# Redesigning a nanobody against an LPP20-like domain

The target, a lipoprotein LPP20-like domain-containing protein from Rhodobacterales: MTGIGFSQVAGQPGRTLNERRLMAMRAARLDAMRDLAEQVHGLRLDSRTTVRDAVAVNDQIAGAVSGSIRGARLVRITPKGEDSYEVELALDADAVGYIVKAARQR

The starting nanobody: QVQLQESGGGLVQAGGSLRLSCAASGSVSGISVSGWYRQAPGKEREFVAAIYRRGSLLYADSVKGRFTISRDNAKNTVYLQMNSLKPEDTAVYYCAVRLSSSDSRDYWGQGTQVTVSS

Co-folded model of the target and the binder:
């Protein structure tokens, strides 16, 4: 499972172009984490429930999801022209399987 | 597997407009990025525009302000509105998508010809 994030250098905080570029790379990574979070929360537990439903009622599952996303592997950072960055993060099948298994506990 | 079909190409005079469409079919869930590329004769394929799943837009400098990428998620279709066309925009335009799968494979359409006469 991969998350893709994107950010532009324009509008980032920083006095120099290099400072704004670093902030854009960080913002793109955060956007990729949000993309992963949306995919993980949308995972089906059964025909009526998702991981999002389990997170809403169980702080341990919320913590497991958040921790897994923060631990996601950086696949690449790609400059897109002079003023943008793309970040790709990955959760492996074991991490996804762990979240789903934990969310199904009753 | 994803199949992509471009349409909307053709011949237009400089200053004119065209709208390209890219309809995606098959296993379309999990498309993370949709985009347009173009290749002129004797040149390498170049990036034109992209739209990310989270809604960010990216344009090549040569098309900013003239081209607009958009999508209709209900139809699994991505559009490229091309205004103020120039002879330099003459190329075969390709639609491409990236999937969120662990393979990260890109899928490409067969292309549509855009010709801008001076």
């Amino acid at each position: 499972m991969t998350g893709i994030g994107f950010s532009q250098v324009a509008g980032q905080p920083g006095r120099t172009l290099n400072e704004r570029r670093l902030m854009a790379m960080r913002a793109a990574r955060l956007d990729a984490m949000r993309d992963l979070a949306e995919q993980v929360h949308g995972l089906r537990l059964d025909s009526r429930t998702t991981v999002r439903d389990a997170v809403a009622v169980n702080d341990q599952i919320a913590g497991a999801v958040s921790g897994s996303i923060r631990g996601a592997r950086l696949v690449r950072i790609t400059p897109k022209g002079e003023d943008s960055y793309e970040v790709e993060l990955a959760l492996d099948a074991d991490a996804v399987g762990y979240i789903v298994k934990a969310a199904r506990q009753r | 597997q994803v199949q992509l079909q471009e349409s909307g190409g053709g011949l237009v005079q400089a200053g004119g407009s065209l709208r390209l469409s890219c309809a995606a079919s098959g296993s379309v869930s999990g498309i993370s990025v949709s985009g347009w590329y173009r290749q002129a004769p004797g040149k390498e394929r170049e990036f034109v525009a992209a739209i990310y799943r989270r809604g960010s837009l990216l344009y090549a400098d040569s098309v900013k302000g003239r081209f607009t990428i958009s999508r209709d998620n209900a139809k699994n279709t991505v559009y490229l509105q091309m205004n103020s066309l120039k002879p330099e925009d003459t190329a075969v335009y390709y639609c491409a998508v990236r999937l969120s799968s662990s393979d990260s494979r890109d899928y490409w359409g067969q292309g549509t010809q855009v010709t801008v006469s001076s």

The target site combines strands carrying M1, T2, I4, F6, K80, E86 and E88 with a helical patch of D31, R34, D35, E38 and Q39. Both chains are numbered sequentially, without an antibody numbering scheme.

All structures, and every gain or loss in binding, are computed rather than measured. Each step makes replacements in the parent sequence, the best design up to that point.

## 1. What does S32Y/R98I/S100T do?

Predicted binding is sharply reduced, and no reliable complex emerges. In the parent, S32 (CDR1) rests on target I4, while in CDR3, R98 forms a salt bridge with target E86 and S100 hydrogen-bonds to target T2. Added bulk or lost charge could be responsible.

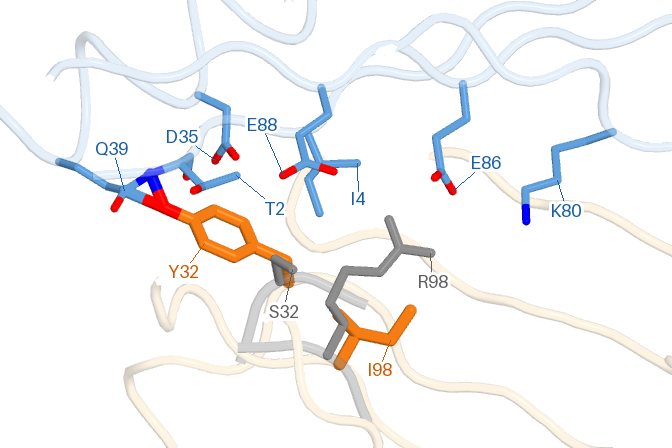
S32Y and R98I near target I4 and E86, with old side chains gray, new ones orange and target residues blue. Throughout, dashed lines are the polar contacts of just the one model drawn; only those that persist from model to model count as bonds in the text.

## 2. How does S100Y fare?

It is strongly disfavored by the calculation. The nanobody's S100 pairs backbone to backbone with target T2, and with tyrosine the model finds no dependable pose. The ring may be too large for such a close approach.

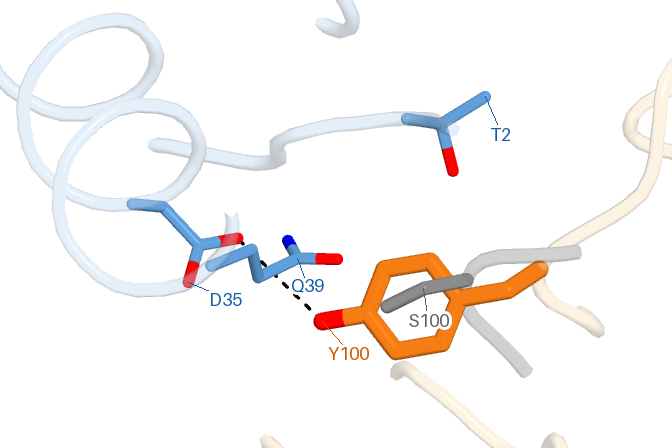
S100Y beside target T2, D35 and Q39.

## 3. What follows from Y52N/R54K?

Predicted affinity is much lower, and the binding mode becomes uncertain. In CDR2, Y52 lies against target I4 and F6 and hydrogen-bonds to E86, while R54 pairs with target D31. Asparagine gives up the ring and lysine the broad guanidinium group, and either loss could matter.

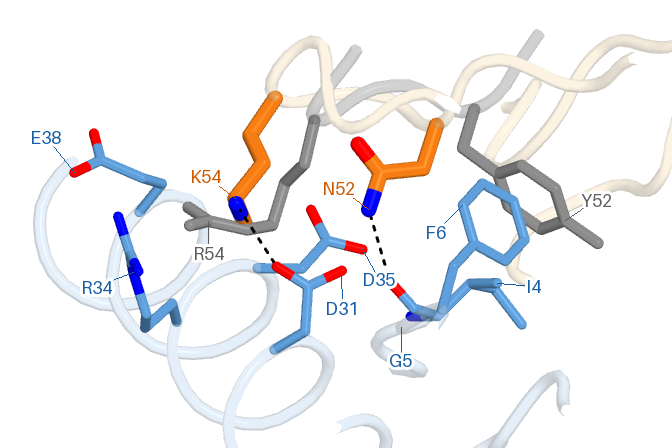
Y52N and R54K with target I4, F6, D31 and D35.

## 4. What about Y52M?

The predicted effect is strongly negative, with no trustworthy pose. Methionine is hydrophobic, but it lacks both the flat ring that covers target I4 and F6 and the hydroxyl suited to target E86. Hydrophobicity alone appears insufficient here.

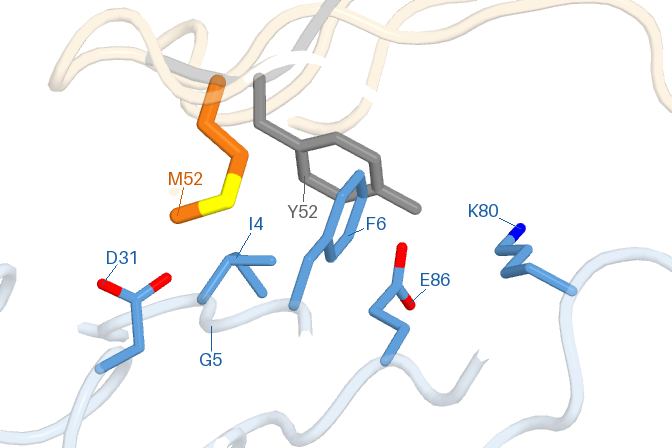
Y52M among target I4, F6 and E86.

## 5. How does Y52F/R53Y compare?

Predicted binding falls steeply, and the complex cannot be placed reliably. Phenylalanine keeps the ring but cannot hydrogen-bond to target E86. Tyrosine at CDR2 position 53 removes the charge that pairs with target D35. The two losses cannot be separated.

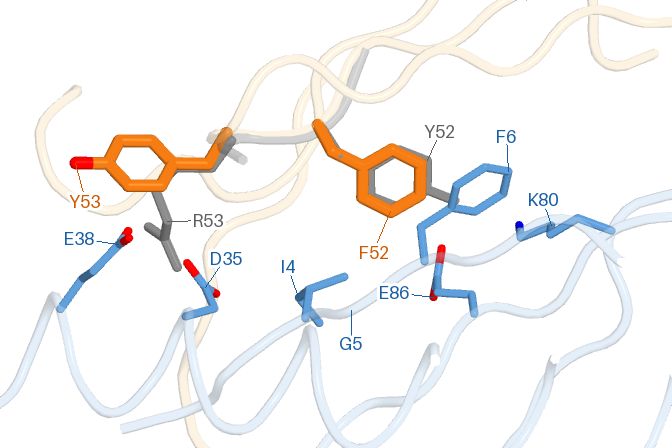
Y52F and R53Y laid onto the parent's pose, near target F6, D35 and E86.

## 6. What does S56G change?

Predicted binding is improved, so this becomes the parent sequence. Serine in CDR2 sits against target F6, which glycine only grazes. The backbone pairing of the nanobody's S100 with target T2 and the hydrogen bond from S104 to target E88 also drop out. Contacts therefore do not explain the gain, though glycine may let the loop turn more easily.

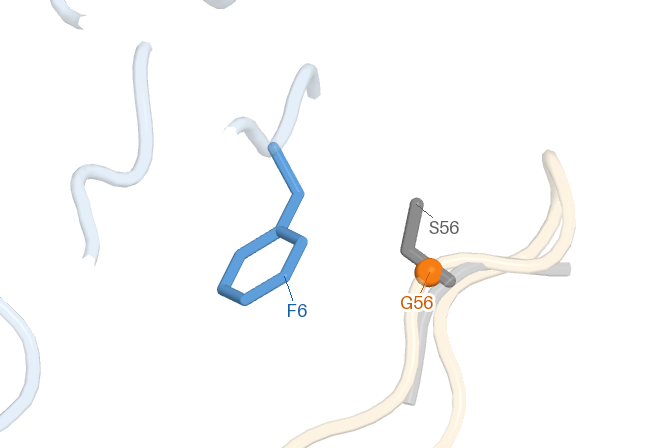
S56G next to target F6.

## 7. What is the effect of V33K?

The calculation strongly disfavors it and yields no convincing pose. V33 in CDR1 only brushes target I4 and E86. Although lysine could in principle pair with that glutamate, a long, charged chain may not fit where compact valine sits.

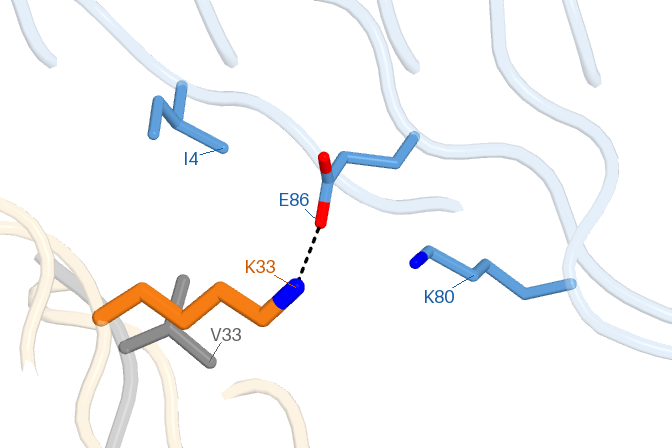
V33K near target I4, K80 and E86.

## 8. Where does R53K/L57V lead?

Predicted affinity is far lower. Lysine loses the salt bridge from R53 to target D35, and CDR2 residue 57 keeps only a glancing contact with target F6. The nanobody shifts, its R54 pairing with target D35 and no longer packing against D31 and R34. Charge alone may not substitute for arginine, although L57V could contribute.

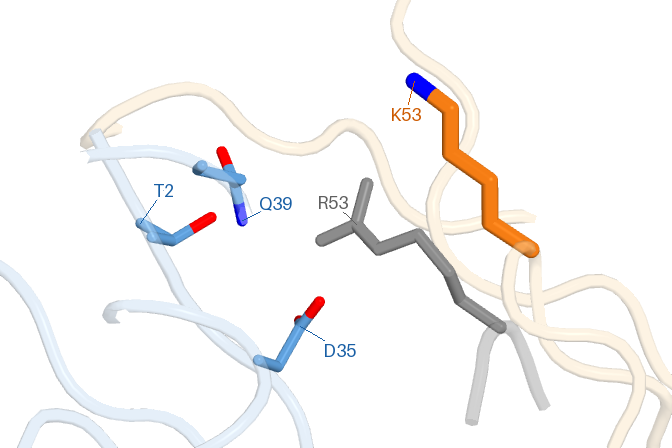
R53K with target D35 and Q39.

## 9. How does S32T/L57W perform?

Predicted binding is greatly reduced. Threonine meets target I4 as serine does, and tryptophan, despite its size, only skims target F6. The nanobody's R98 even gains a salt bridge to target E88, so the contacts leave this loss unexplained.

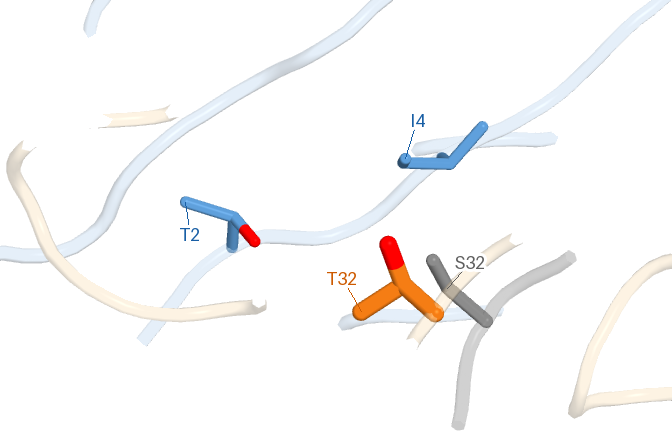
S32T beside target T2 and I4.

## 10. What comes of S32Y/R54N?

The predicted effect is large and negative, leaving no credible pose. Tyrosine may crowd target I4, and short, neutral asparagine cannot reproduce the salt bridge from R54 to target D31. Removing a positive charge near target R34 does not appear to compensate.

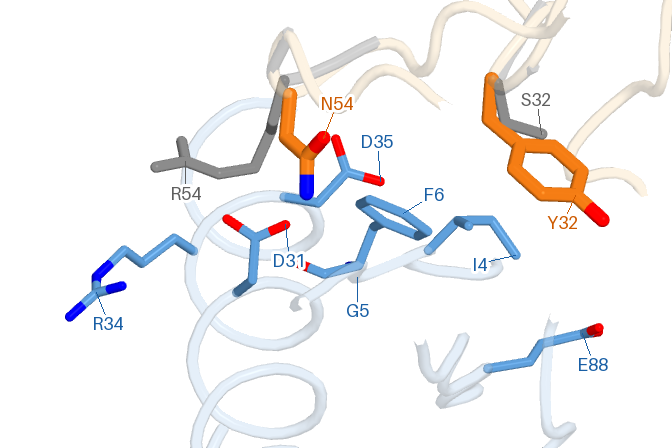
R54N and S32Y laid onto the parent's pose, near target I4, D31, R34 and D35.

## 11. What happens with V33G/G56S?

Predicted affinity drops sharply, and the pose is uncertain. Both parent residues touch the target only lightly, V33 at I4 and E86, and G56 at F6. Because G56S restores the starting residue, suspicion for the lost pose falls on V33G. Valine may support the nanobody's own structure.

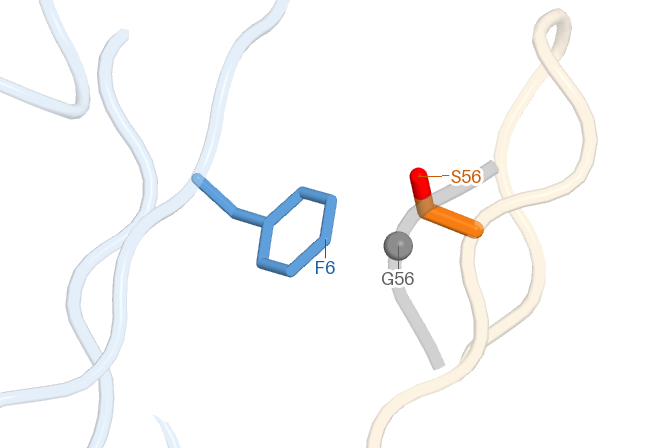
G56S beside target F6.

## 12. What does S32G/L58A do?

The pair is favored by the calculation and is carried forward. Glycine eases away from target I4, while alanine in CDR2 keeps leucine's contacts with target F6 and K80. The nanobody's R98 now lies against target I4 and clear of the like-charged K80, which framework F47 contacts. Smaller side chains may allow a better fit, but neither replacement is isolated.

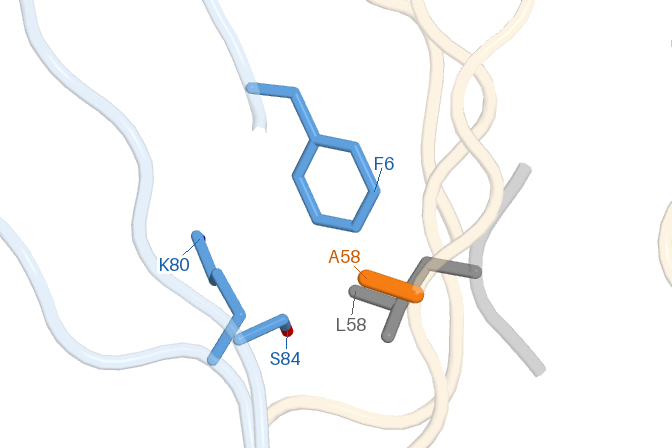
L58A with target F6, K80 and S84.

## 13. How does V33T/Y52W/S100A fare?

Predicted binding is much reduced. Threonine packs against target I4, whereas tryptophan leaves I4 for K80 while keeping contact with F6 and a hydrogen bond to E86. Alanine loses serine's hold on target T2. The displaced ring and the detached CDR3 residue are both plausible causes.

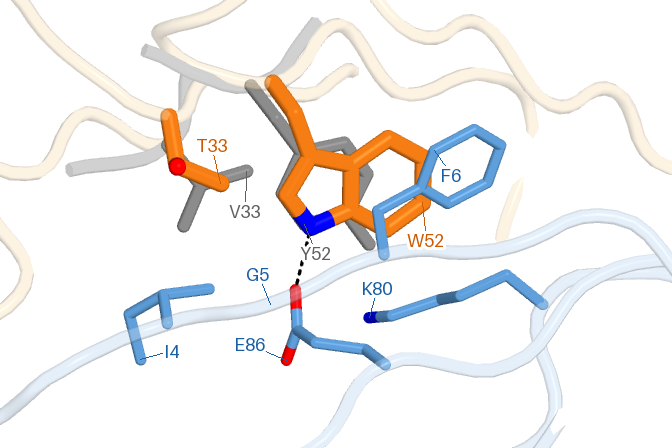
Y52W and V33T near target I4, F6, K80 and E86.

## 14. What about G32F/S100T?

This pair is heavily disfavored by the calculation. Phenylalanine reaches target D35, an acidic partner poorly suited to its ring, and threonine lacks serine's hydrogen bonds to target T2. The nanobody's Y52 also comes off target I4. Bulk at position 32 may push the surfaces apart, though its effect is not isolated.

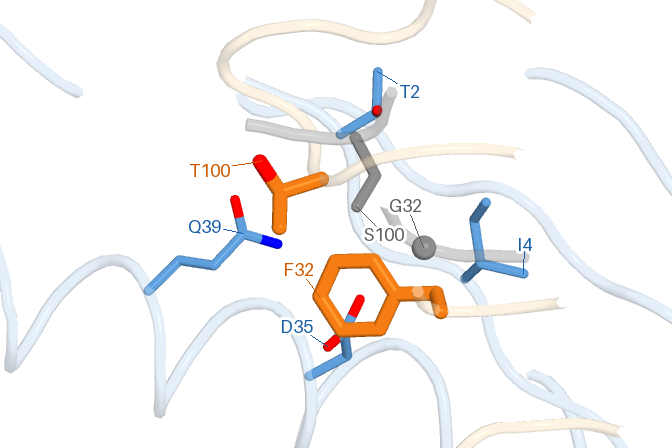
S100T and G32F with target T2, I4, D35 and Q39.

## 15. What follows from R54Y/A58M?

Predicted affinity is far lower, with no settled pose. In this parent, R54 forms salt bridges to target D31 and E38, which tyrosine cannot replace. Methionine also returns bulk beside target F6 and K80, so the blame may be shared.

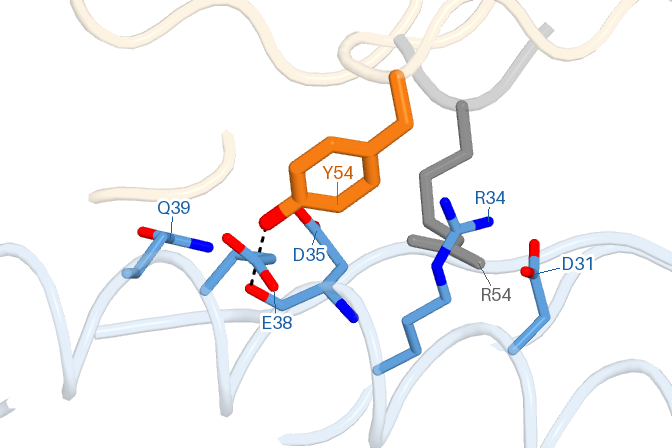
R54Y facing target D31, R34, D35 and E38.

## 16. How does S100T/S101T/S102G compare?

The predicted effect is positive, and this becomes the parent sequence. In CDR3, T100 keeps the backbone pairing with target T2, packs against I4 and hydrogen-bonds to Q39. T101 makes no lasting contact, while G102 gains a backbone hydrogen bond to target M1.

S100T also appears in steps 1 and 14, each time with an aromatic residue at 32. Its value may depend on its neighbors, and here the credit belongs to the three replacements together.

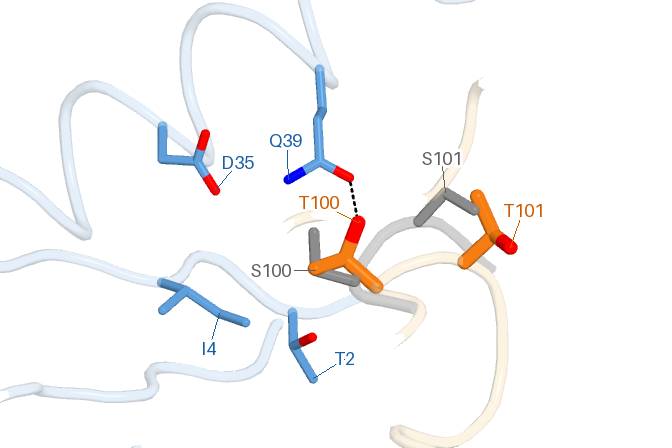
S100T and S101T near target T2, I4 and Q39.

## 17. What is the effect of G56S/T100S/G102S?

Predicted binding is reduced. S56 regains contact with target F6, and S100 hydrogen-bonds to target T2 and Q39 but lacks threonine's packing on I4. S102 loses the backbone bond to target M1. These reversions are consistent with the glycines and threonine's methyl group being useful, without separating them.

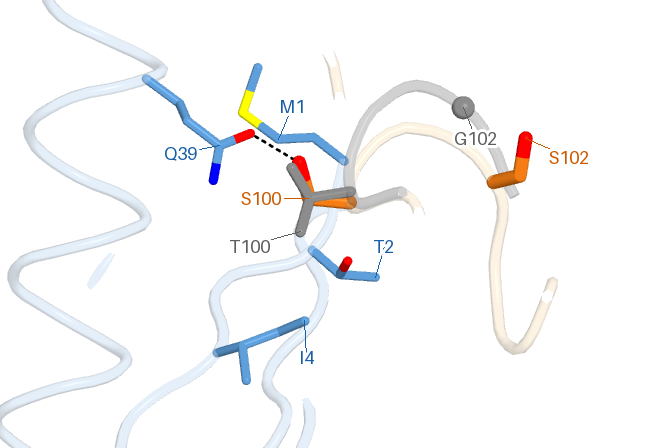
T100S and G102S with target M1, T2, I4 and Q39.

## 18. What does R98N/G102N change?

Predicted affinity is lower. N98 still touches target I4 but gives up arginine's salt bridges to E86 and E88, which probably outweigh its repulsion from target R76. N102 merely brushes target M1, without glycine's backbone bond. Either loss could account for the decline.

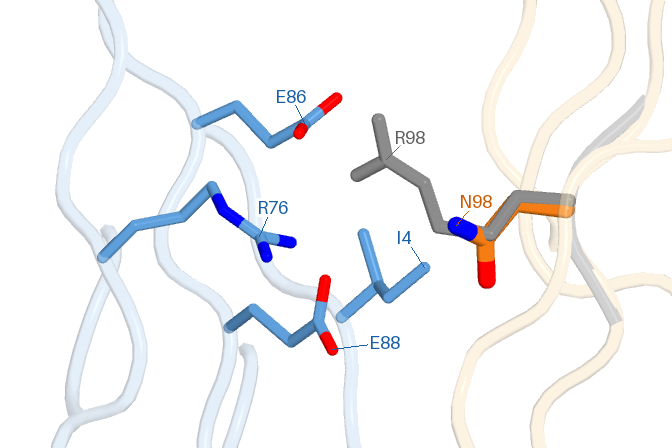
R98N near target I4, R76, E86 and E88.

## The resulting design

The best design overall comes from step 16 and carries S32G/S56G/L58A/S100T/S101T/S102G. Its predicted binding is far better than that of the starting nanobody, and its interface is modelled with confidence.

Its sequence: QVQLQESGGGLVQAGGSLRLSCAASGSVSGIGVSGWYRQAPGKEREFVAAIYRRGGLAYADSVKGRFTISRDNAKNTVYLQMNSLKPEDTAVYYCAVRLTTGDSRDYWGQGTQVTVSS

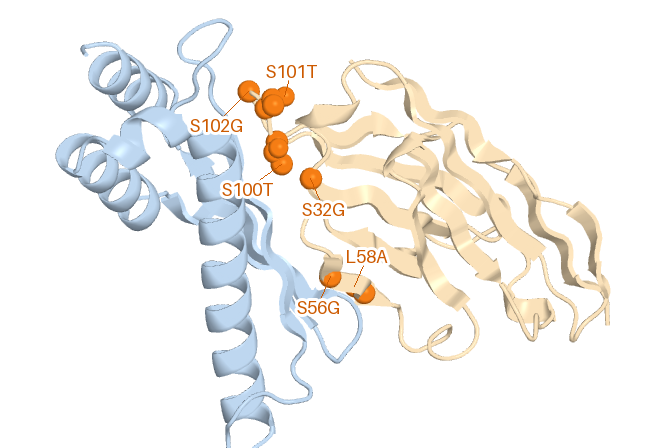
The final complex, with the target pale blue, the nanobody pale orange and side chains that differ from the start as orange spheres.

## What this target wants from a binder

The predictions favor tyrosine at nanobody position 52, with its ring on target I4 and F6 and a hydrogen bond to E86. They also favor arginines facing the acidic patches: R53 at target D35, R54 at D31 and E38, and R98 at E86 and E88. The evidence for the arginines comes from combined replacements.

Around these anchors, the calculation prefers small residues: glycine at 32 and 56, alanine at 58 and valine at 33. In CDR3, it favors T100 and G102 together, pairing with the backbone of target T2 and M1. Framework Y37 and F47 meet target K80, and K64 pairs with target D83, though these positions are untested.

The predictions argue against aromatic bulk at 32 or 100, lysine or glycine at 33, and replacing Y52 or the arginines, even with similar residues.